A surface built largely from alanine-rich helix poses a chemical problem: its small methyl groups offer little to grip, while the charged and polar side chains around them are already well served by water. The target here, a DUF1330 domain-containing protein from Novosphingobium, presents such a helix, with nearby strands, a loop and a second helix completing the site. The binder is an antibody Fv.

Target sequence: MTDTPKGYVVAEVDVHDAEGFAAYRAAVPAVIAQFGGRYVVRGGAITGVEGGAPTGRIVIVEFPSKAQAEAFVNSAEYAPVAAIRQRTSSSRLFVVEGVEG

Starting design: VH: EVQLLESGGGLVQPGGSLRLSCAASGFTFSKYKFSWVRQAPGKGLEWVSTILPDGSLKYDAESVKGRFTISRDNSKNTLYLQMNSLRAEDTAVYYCAKQPVGADDDDPDDREHPWGQGTLVTVSS VL: QSALTQPRSVSGSPGQSVTISCTGTRSDVGILNLASWYQQHPGKAPKVIIYDASKRASGVPDRFSGSKSGNTASLTISGLQAEDEADYYCSAYKFLKMLFGGGTKVTVL

This is the structural model for those sequences.
């Protein structure tokens, strides 16, 4: 009966080099999985409601804890993969703690 | 139709070199990562090397590191494996394999994961 | 040896179901969500049948199914047919490294 809150990596990604971004899409799922993450949103359709909708794709990845999400984003495995995202897109990426489960 | 075809195998002495090629057709080659996987006679599958779609990252098995080099030419839809300093234990059928990108929401090509028929490399004195 | 453990063989009669396990370490729980399964008939190239633990590749009959629980991925063949007699391998990625199981021979009695 652990109730450790989940951790979430949330990203808005505006891709400007689609061919180069394919390398990121091919590499990142395995690193996410290695750190126990799973996609809950991966570029799904967006309906704007209020305040302006994001212009890029939205990605949300759930991890067993915020600490595990932080371990992923800071990992040696992710660093070279993150570099691909950074040179092929403009993105905002952050980690947020979920509610207790 | 979706196809991968390996070539370049043959008989070579220890210490020799071979270059394998894998020609791809029927899908957008540049979207996918590829692996070389080998199978020694009577043995299981052994991963050799993987390369990302743009070639920006490559990873080799410890058993081949420093001797084999994976590469690709997206303009020719072709994957390569340069094999140097060959040893008897490198004797195997070498397969090229298209790898999935996973969790993709509408890419029908990601449901097709072809392997080639393989090319035999025999290292024998 | 192999990083992923499979039984050496399983057998079943036509029409029955067989299940092949693929067990990693406790640290492999995540990467096994992306497990793949390959079928290889004698003298032929491997063919992917399951990817992402449970998704069937194009053209694969629905009598093949994959699942994952903890650090074990499973392939189930229901309605076993003579043509299912083959070697079956599981795999997963750890970063860019591809791990394979040792393979399982399925015999149709």
């Amino acid at each position: 009966m652990t109730d450790t809150p989940k951790g979430y990596v949330v990203a808005e990604v505006d891709v400007h080099d689609a061919e180069g971004f394919a390398a990121y899409r091919a590499a990142v799922p395995a690193v996410i999985a290695q750190f126990g993450g799973r996609y809950v949103v991966r570029g799904g359709a967006i309906t704007g409601v209020e305040g302006g909708a994001p212009t890029g794709r939205i990605v949300i990845v759930e991890f067993p804890s915020k600490a595990q999400a932080e371990a992923f984003v800071n990992s040696a495995e992710y660093a070279p993969v993150a570099a691909i995202r950074q040179r092929t897109s403009s993105s905002r990426l952050f980690v947020v703690e979920g509610v207790e489960g | 139709e979706v196809q991968l075809l390996e070539s370049g195998g043959g008989l070579v002495q220890p210490g020799g070199s071979l270059r394998l090629s894998c020609a791809a057709s029927g899908f957008t080659f540049s979207k996918y990562k590829f692996s070389w996987v080998r199978q020694a006679p009577g043995k299981g599958l052994e991963w050799v090397s993987t390369i990302l779609p743009d070639g920006s990252l490559k990873y080799d098995a410890e058993s081949v590191k420093g001797r084999f080099t994976i590469s690709r030419d997206n303009s020719k839809n072709t994957l390569y494996l340069q094999m140097n300093s060959l040893r008897a234990e490198d004797t195997a059928v070498y397969y090229c394999a298209k790898q999935p990108v996973g969790a993709d929401d509408d890419d029908p090509d990601d449901r097709e994961h072809p392997w080639g028929q393989g090319t035999l490399v025999t290292v024998s004195s | 040896q192999s990083a992923l453990t499979q039984p050496r063989s399983v057998s079943g009669s036509p029409g029955q179901s067989v299940t092949i396990s693929c067990t990693g370490t406790r640290s492999d729980v995540g990467i096994l969500n992306l497990a793949s399964w390959y079928q290889q008939h004698p003298g032929k190239a491997p063919k992917v049948i399951i990817y992402d633990a449970s998704k069937r590749a194009s053209g694969v009959p629905d009598r093949f199914s994959g699942s994952k629980s903890g650090n074990t991925a499973s392939l189930t063949i229901s309605g076993l047919q003579a043509e299912d007699e083959a070697d079956y391998y599981c795999s997963a990625y750890k970063f860019l490294k591809m791990l394979f199981g040792g393979g399982t021979k399925v015999t149709v009695l």

All structures here are computed, and every effect on binding is a judgment drawn from how a prediction model rates the interface, with nothing measured. Residues labelled heavy or light belong to the antibody, numbered sequentially along each chain rather than by an antibody scheme; all others belong to the target.

At the start, heavy L52, P53 and D54 of CDR-H2 lie against the helix around A23, and heavy K33 hydrogen-bonds to the backbone of A26. CDR-H3 reaches R25, while the light chain covers the stretch from P29 to Q34.

The first design swaps three neighbours in CDR-H3, heavy G102D, A103K and D104R, and predicted affinity falls sharply. Heavy G102 and A103 originally graze R42, and heavy D104 forms a salt bridge with R25. The variant has no reliable placement on the target. Bringing positive charges toward two arginines is a plausible cause, though losing the flexible glycine may also matter.

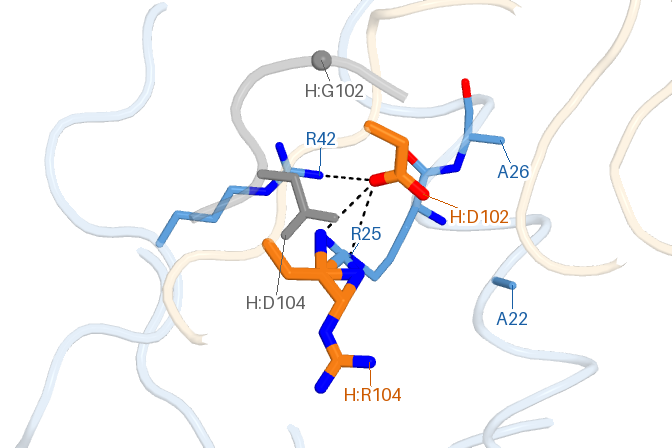
Heavy G102D and D104R near target R25, A26 and R42, with old side chains gray, new ones orange and target residues blue. Throughout, dashed lines are the polar contacts of just the one model drawn; some don't hold up in repeat predictions, and the text doesn't count them.

With light G30A in CDR-L1, predicted affinity falls. The glycine only brushes A33, whereas the alanine rests against Q34 and F35. The added contact does not explain the loss; perhaps the loop needs a backbone shape that glycine adopts more easily.

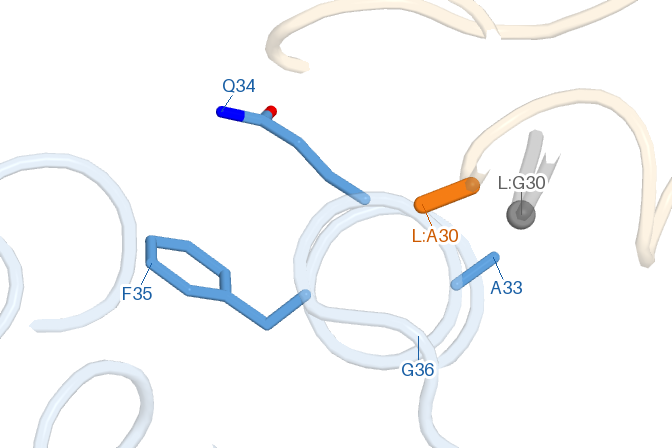
Light G30A beside target A33, Q34 and F35.

Pairing heavy K31R in CDR-H1 with heavy V101I in CDR-H3 raises predicted affinity, and this becomes the best design so far. The arginine skims A22, as the lysine does, and also R25. Isoleucine keeps the valine's contact with A26. A larger aliphatic group may cover that alanine better, but the contacts change little and neither swap can be credited alone.

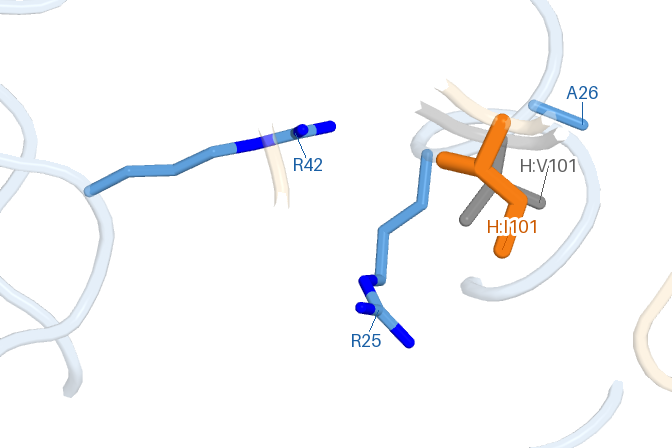
Heavy V101I with target R25, A26 and R42.

Heavy D54S, in CDR-H2, brings a steep fall in predicted affinity. In the best design so far, the aspartate sits against A23 and forms a salt bridge with R87. With the shorter, neutral serine, the binder cannot be placed with confidence, which suggests that the aspartate helps position this loop.

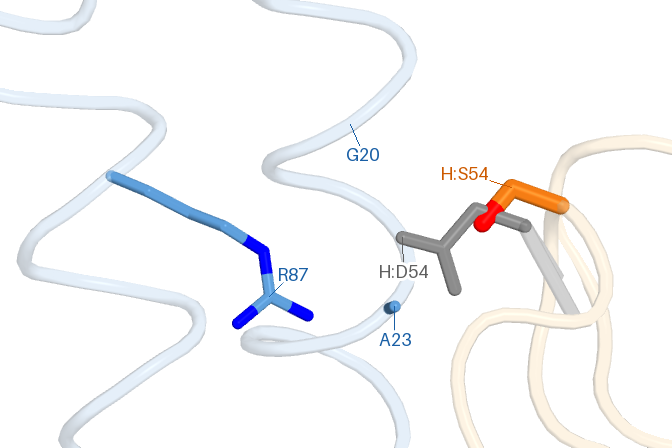
Heavy D54S near target G20, A23 and R87.

The next design combines heavy D54F, I101A and D107Y, and predicted affinity falls. The phenylalanine gives up A23 and R87 for E19, and the alanine only grazes A26 and its neighbours. In CDR-H3, the tyrosine leans on R25, and new salt bridges join heavy D104 to R42 and heavy D110 to R25. These gains apparently do not cover the losses. A binding mode survives without heavy D54, however, so charge alone may not explain the serine result.

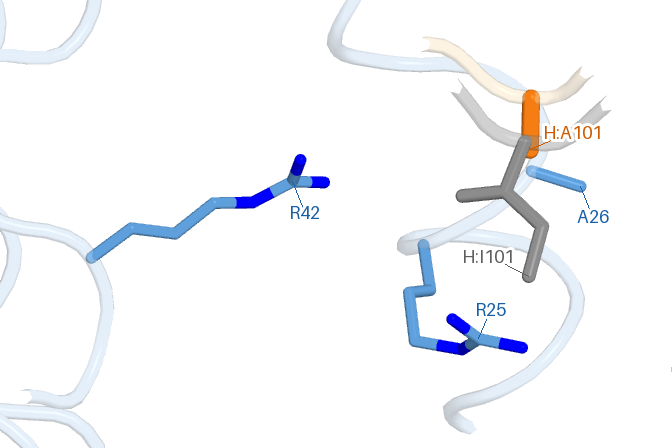
Heavy I101A with target R25, A26 and R42.

Predicted affinity rises with light F95S in CDR-L3, giving a new best design so far. The phenylalanine lies against V31 and V81. Serine instead hydrogen-bonds to Q34 and E77, with its backbone also bonding to Q34, while neighbouring light L96 takes over the contact with V31. A small residue seems to fit this polar edge while leaving the nonpolar patch to the leucine.

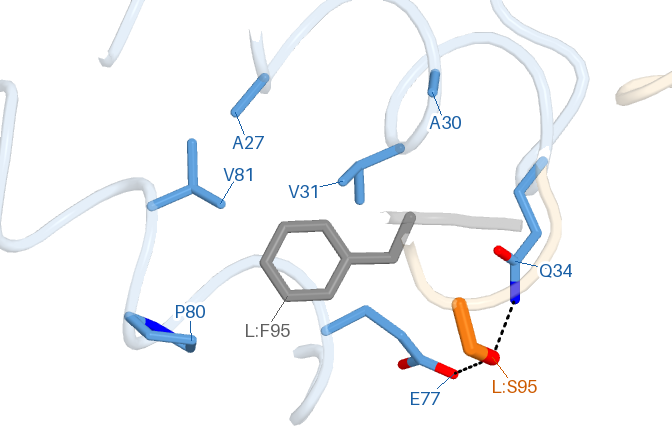
Light F95S among target V31, Q34, E77 and V81.

Heavy I101T lowers predicted affinity. The isoleucine, by now resting on R25, gives way to a threonine on A26, and heavy A103 loses its contact with Y39. Threonine is branched like isoleucine but smaller and polar, so this position probably prefers a larger hydrocarbon side chain.

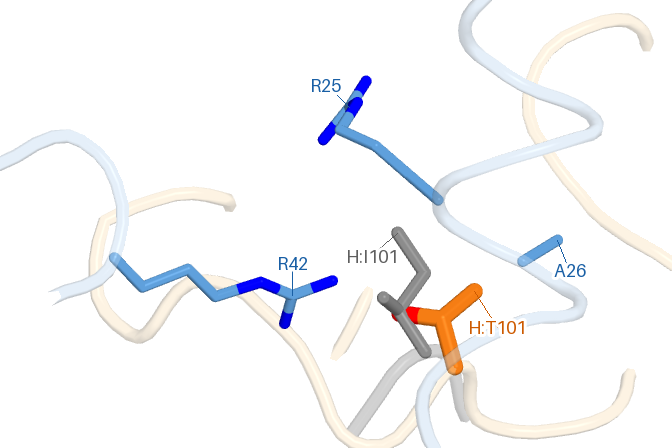
Heavy I101T next to target R25, A26 and R42.

When heavy I101L, heavy A103L and light I31S are made together, predicted affinity rises, and all three swaps pass into the best design so far. Heavy L101 settles on A26. Where heavy A103 reaches only Y39, the leucine spans P29, I32 and Y39, and its backbone hydrogen-bonds to R42 in place of that of heavy G102. Heavy D106 gains a salt bridge with R25, and heavy D54 re-engages A23 and R87.

The light chain gives up a little: light S31 in CDR-L1 scarcely meets Q34, light L34 leaves P29, and light S95 keeps only its backbone bond to Q34. Covering the hydrophobic patch with heavy L103 is an attractive explanation for the gain, but that swap is not tested alone.

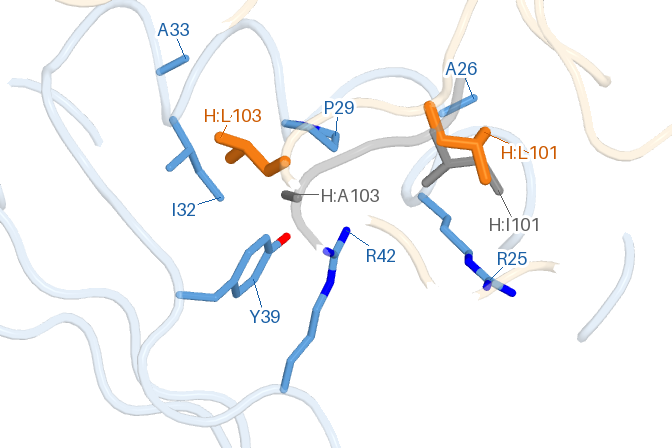
Heavy A103L and I101L with target A26, P29, I32, Y39 and R42.

For heavy L103K with light S95Y, predicted affinity falls a long way. Lysine retains the backbone bond to R42 but abandons P29, I32 and Y39. Tyrosine spreads over Q34, F35 and E77 without the serine's hydrogen bond to E77. Heavy D105 also loses its salt bridges to R25 and R42. New backbone bonds from heavy L101 and G102 to R42 do not appear to compensate, and either swap could be responsible.

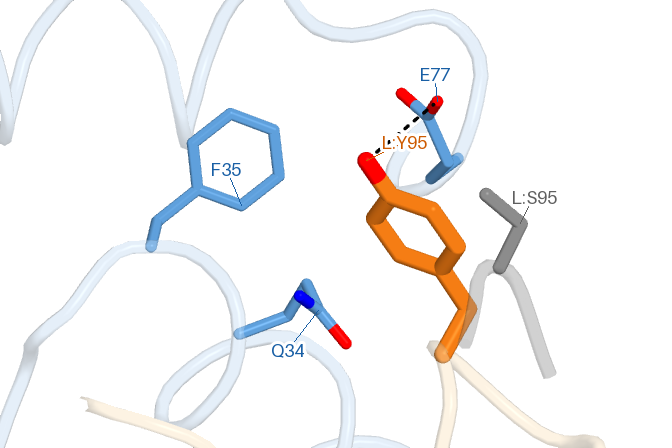
Light S95Y with target Q34, F35 and E77.

Heavy L103E with light L34V in CDR-L1 also produces a large fall in predicted affinity. Glutamate leaves the hydrophobic patch to form salt bridges with R25 and R42, while heavy D106 loses its own bridge to R25. The shorter valine keeps A33 but no longer reaches A30. Complementary charge, it seems, cannot make up for the nonpolar contact lost across both chains.

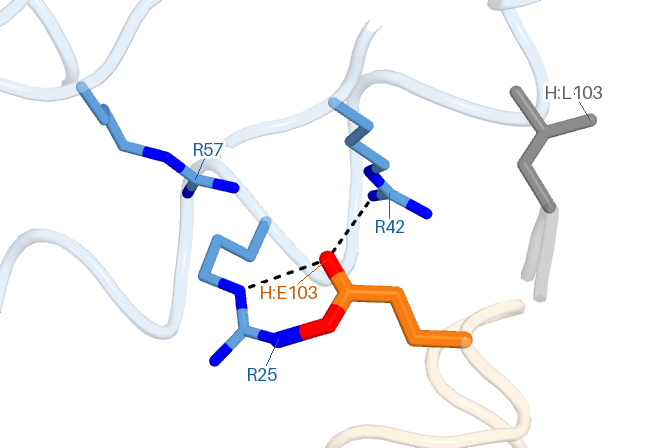
Heavy L103E near target R25, R42 and R57, with the earlier binder superimposed on the new pose.

Another design brings together heavy S56T, light S31H and light L96G, and predicted affinity falls heavily. In CDR-H2, threonine fails to keep the serine's hydrogen bond to R87, and heavy D54 loses its salt bridge there too. Glycine removes the leucine's contact with V31. The histidine does bond to Q34, and light N33 engages A33, but weakening two separate parts of the interface probably outweighs these additions.

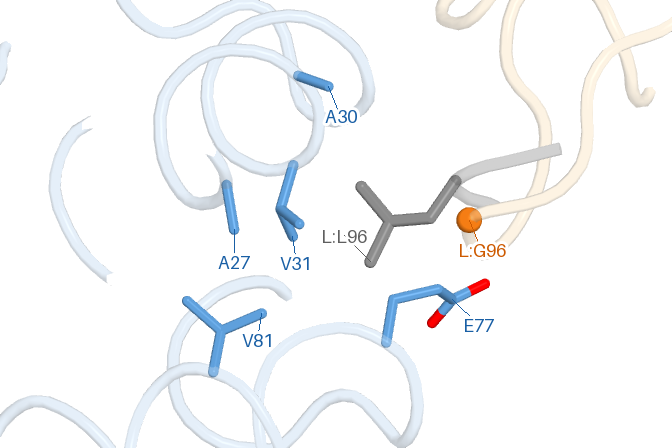
Light L96G near target A30, V31 and V81.

Predicted affinity falls sharply for the combination of heavy L103A, heavy D105L and light S95Y. Alanine holds the backbone bond to R42 but uncovers the hydrophobic patch. Heavy L105 touches R42 yet cannot form the aspartate's salt bridges, and heavy D106 lets go of R25. The tyrosine again trades a hydrogen bond to E77 for wider surface contact. Each swap removes something, so no single cause stands out.

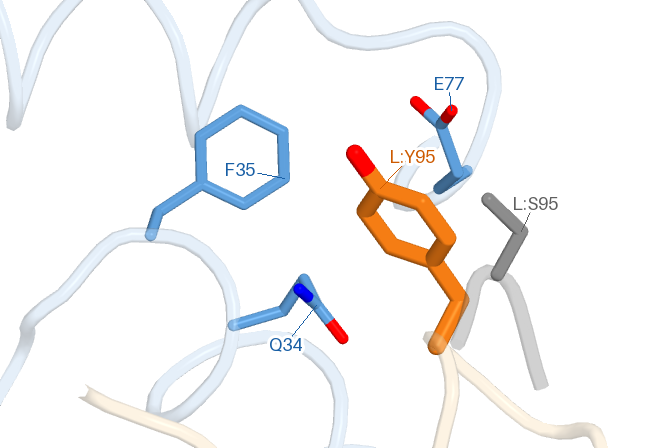
Light S95Y against target Q34, F35 and E77.

The single swap heavy K33E, in CDR-H1, causes a large fall in predicted affinity. Lysine donates a hydrogen bond to the backbone of A26, whereas the glutamate variant finds no dependable binding mode. A carboxylate cannot donate to a backbone carbonyl, and it may also repel the acidic CDR-H3.

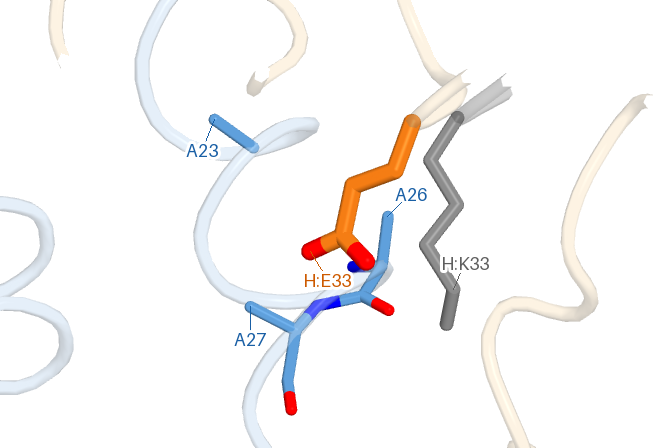
Heavy K33E near target A23, A26 and A27, with the variant superimposed on the earlier pose.

With light L34Y, predicted affinity falls steeply. The leucine covers A30 and A33; tyrosine keeps A33 but extends onto P29, and heavy L103 loses P29, I32 and Y39. The ring probably crowds out the heavy-chain leucine, showing how a swap in one chain can undo contacts made by the other.

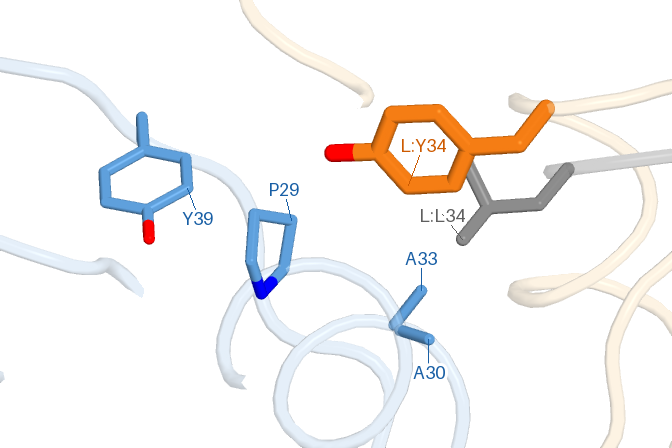
Light L34Y among target P29, A30, A33 and Y39.

Heavy D107E with light S95G leaves predicted affinity about level, so the best design so far stands. The longer glutamate forms a salt bridge with R25, though heavy R31 now sits near that like charge and heavy D54 loses its bridge to R87. Glycine keeps the backbone bond to Q34 and drops E77. Gains and losses may cancel, or the serine's advantage over phenylalanine may lie more in its size than its hydroxyl.

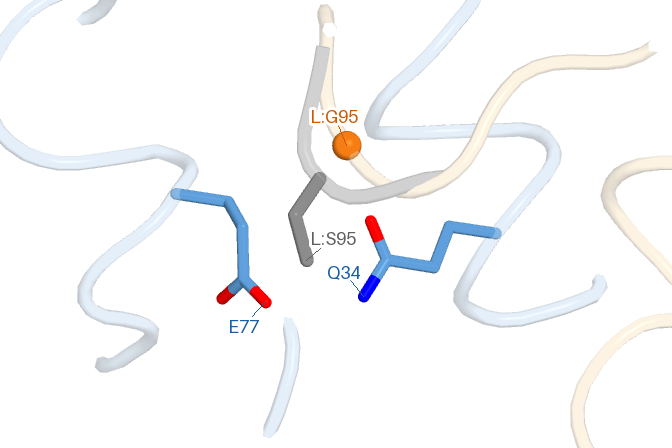
Light S95G with target Q34 and E77.

Combining heavy L52S, heavy D105E and light L96K makes predicted affinity fall sharply. Beforehand, heavy L52 covers A23 and A27, heavy D105 bridges R25 and R42, and light L96 covers V31; afterwards, no pose is trustworthy. Turning two nonpolar contacts polar is the likelier cause, although the longer acid cannot be cleared.

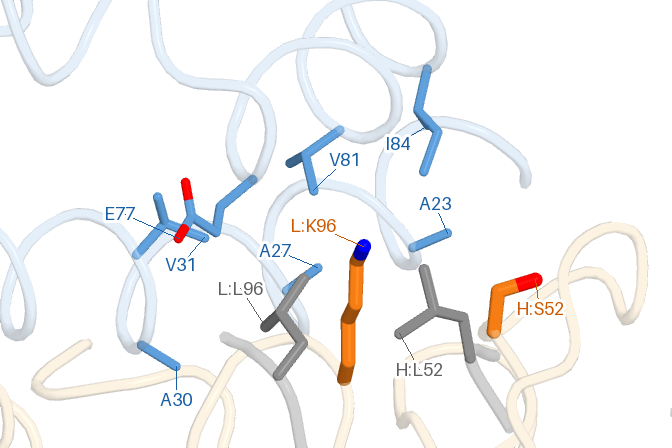
Light L96K and heavy L52S near target A23, A27 and V31, with the variant superimposed on the earlier pose.

The best design overall carries heavy K31R, V101L and A103L with light I31S and F95S. Its predicted affinity is far above that of the start, and its interface is modelled with confidence.

Final design: VH: EVQLLESGGGLVQPGGSLRLSCAASGFTFSRYKFSWVRQAPGKGLEWVSTILPDGSLKYDAESVKGRFTISRDNSKNTLYLQMNSLRAEDTAVYYCAKQPLGLDDDDPDDREHPWGQGTLVTVSS VL: QSALTQPRSVSGSPGQSVTISCTGTRSDVGSLNLASWYQQHPGKAPKVIIYDASKRASGVPDRFSGSKSGNTASLTISGLQAEDEADYYCSAYKSLKMLFGGGTKVTVL

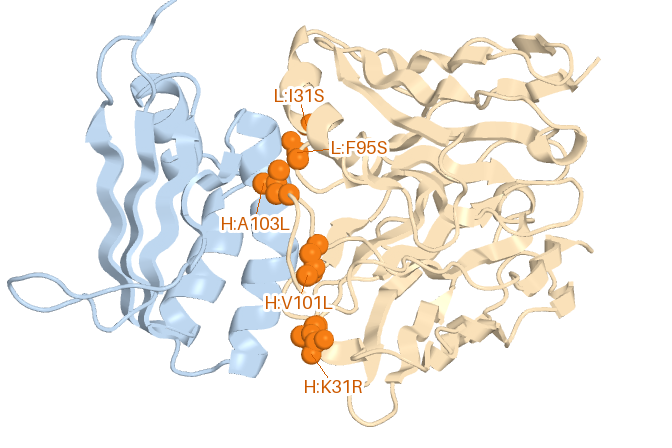
The whole final complex, with the target pale blue, the binder pale orange and side chains that differ from the start shown as orange spheres.

The predictions favor aliphatic side chains fitted along this target's helix: heavy L52 and P53 around A23, leucine or isoleucine at heavy 101 near A26, heavy L103 across P29, I32 and Y39, light L34 over A30 and A33, and light L96 on V31. Of these, heavy 52, heavy 103 and light 96 are varied only alongside other swaps, and heavy 53 not at all, so their individual importance is less certain.

Around that core, the predictions favor heavy K33 as a donor to the A26 backbone, heavy D54 and S56 facing R87, and acids at heavy 105 and 106 facing R25 and R42. Light 95 does best with a small residue beside Q34 and E77, and light 30 with glycine. They argue against positive charge at the tip of CDR-H3, an acid at heavy 33, aromatic bulk at light 34 or 95, and giving up hydrophobic cover to gain another salt bridge.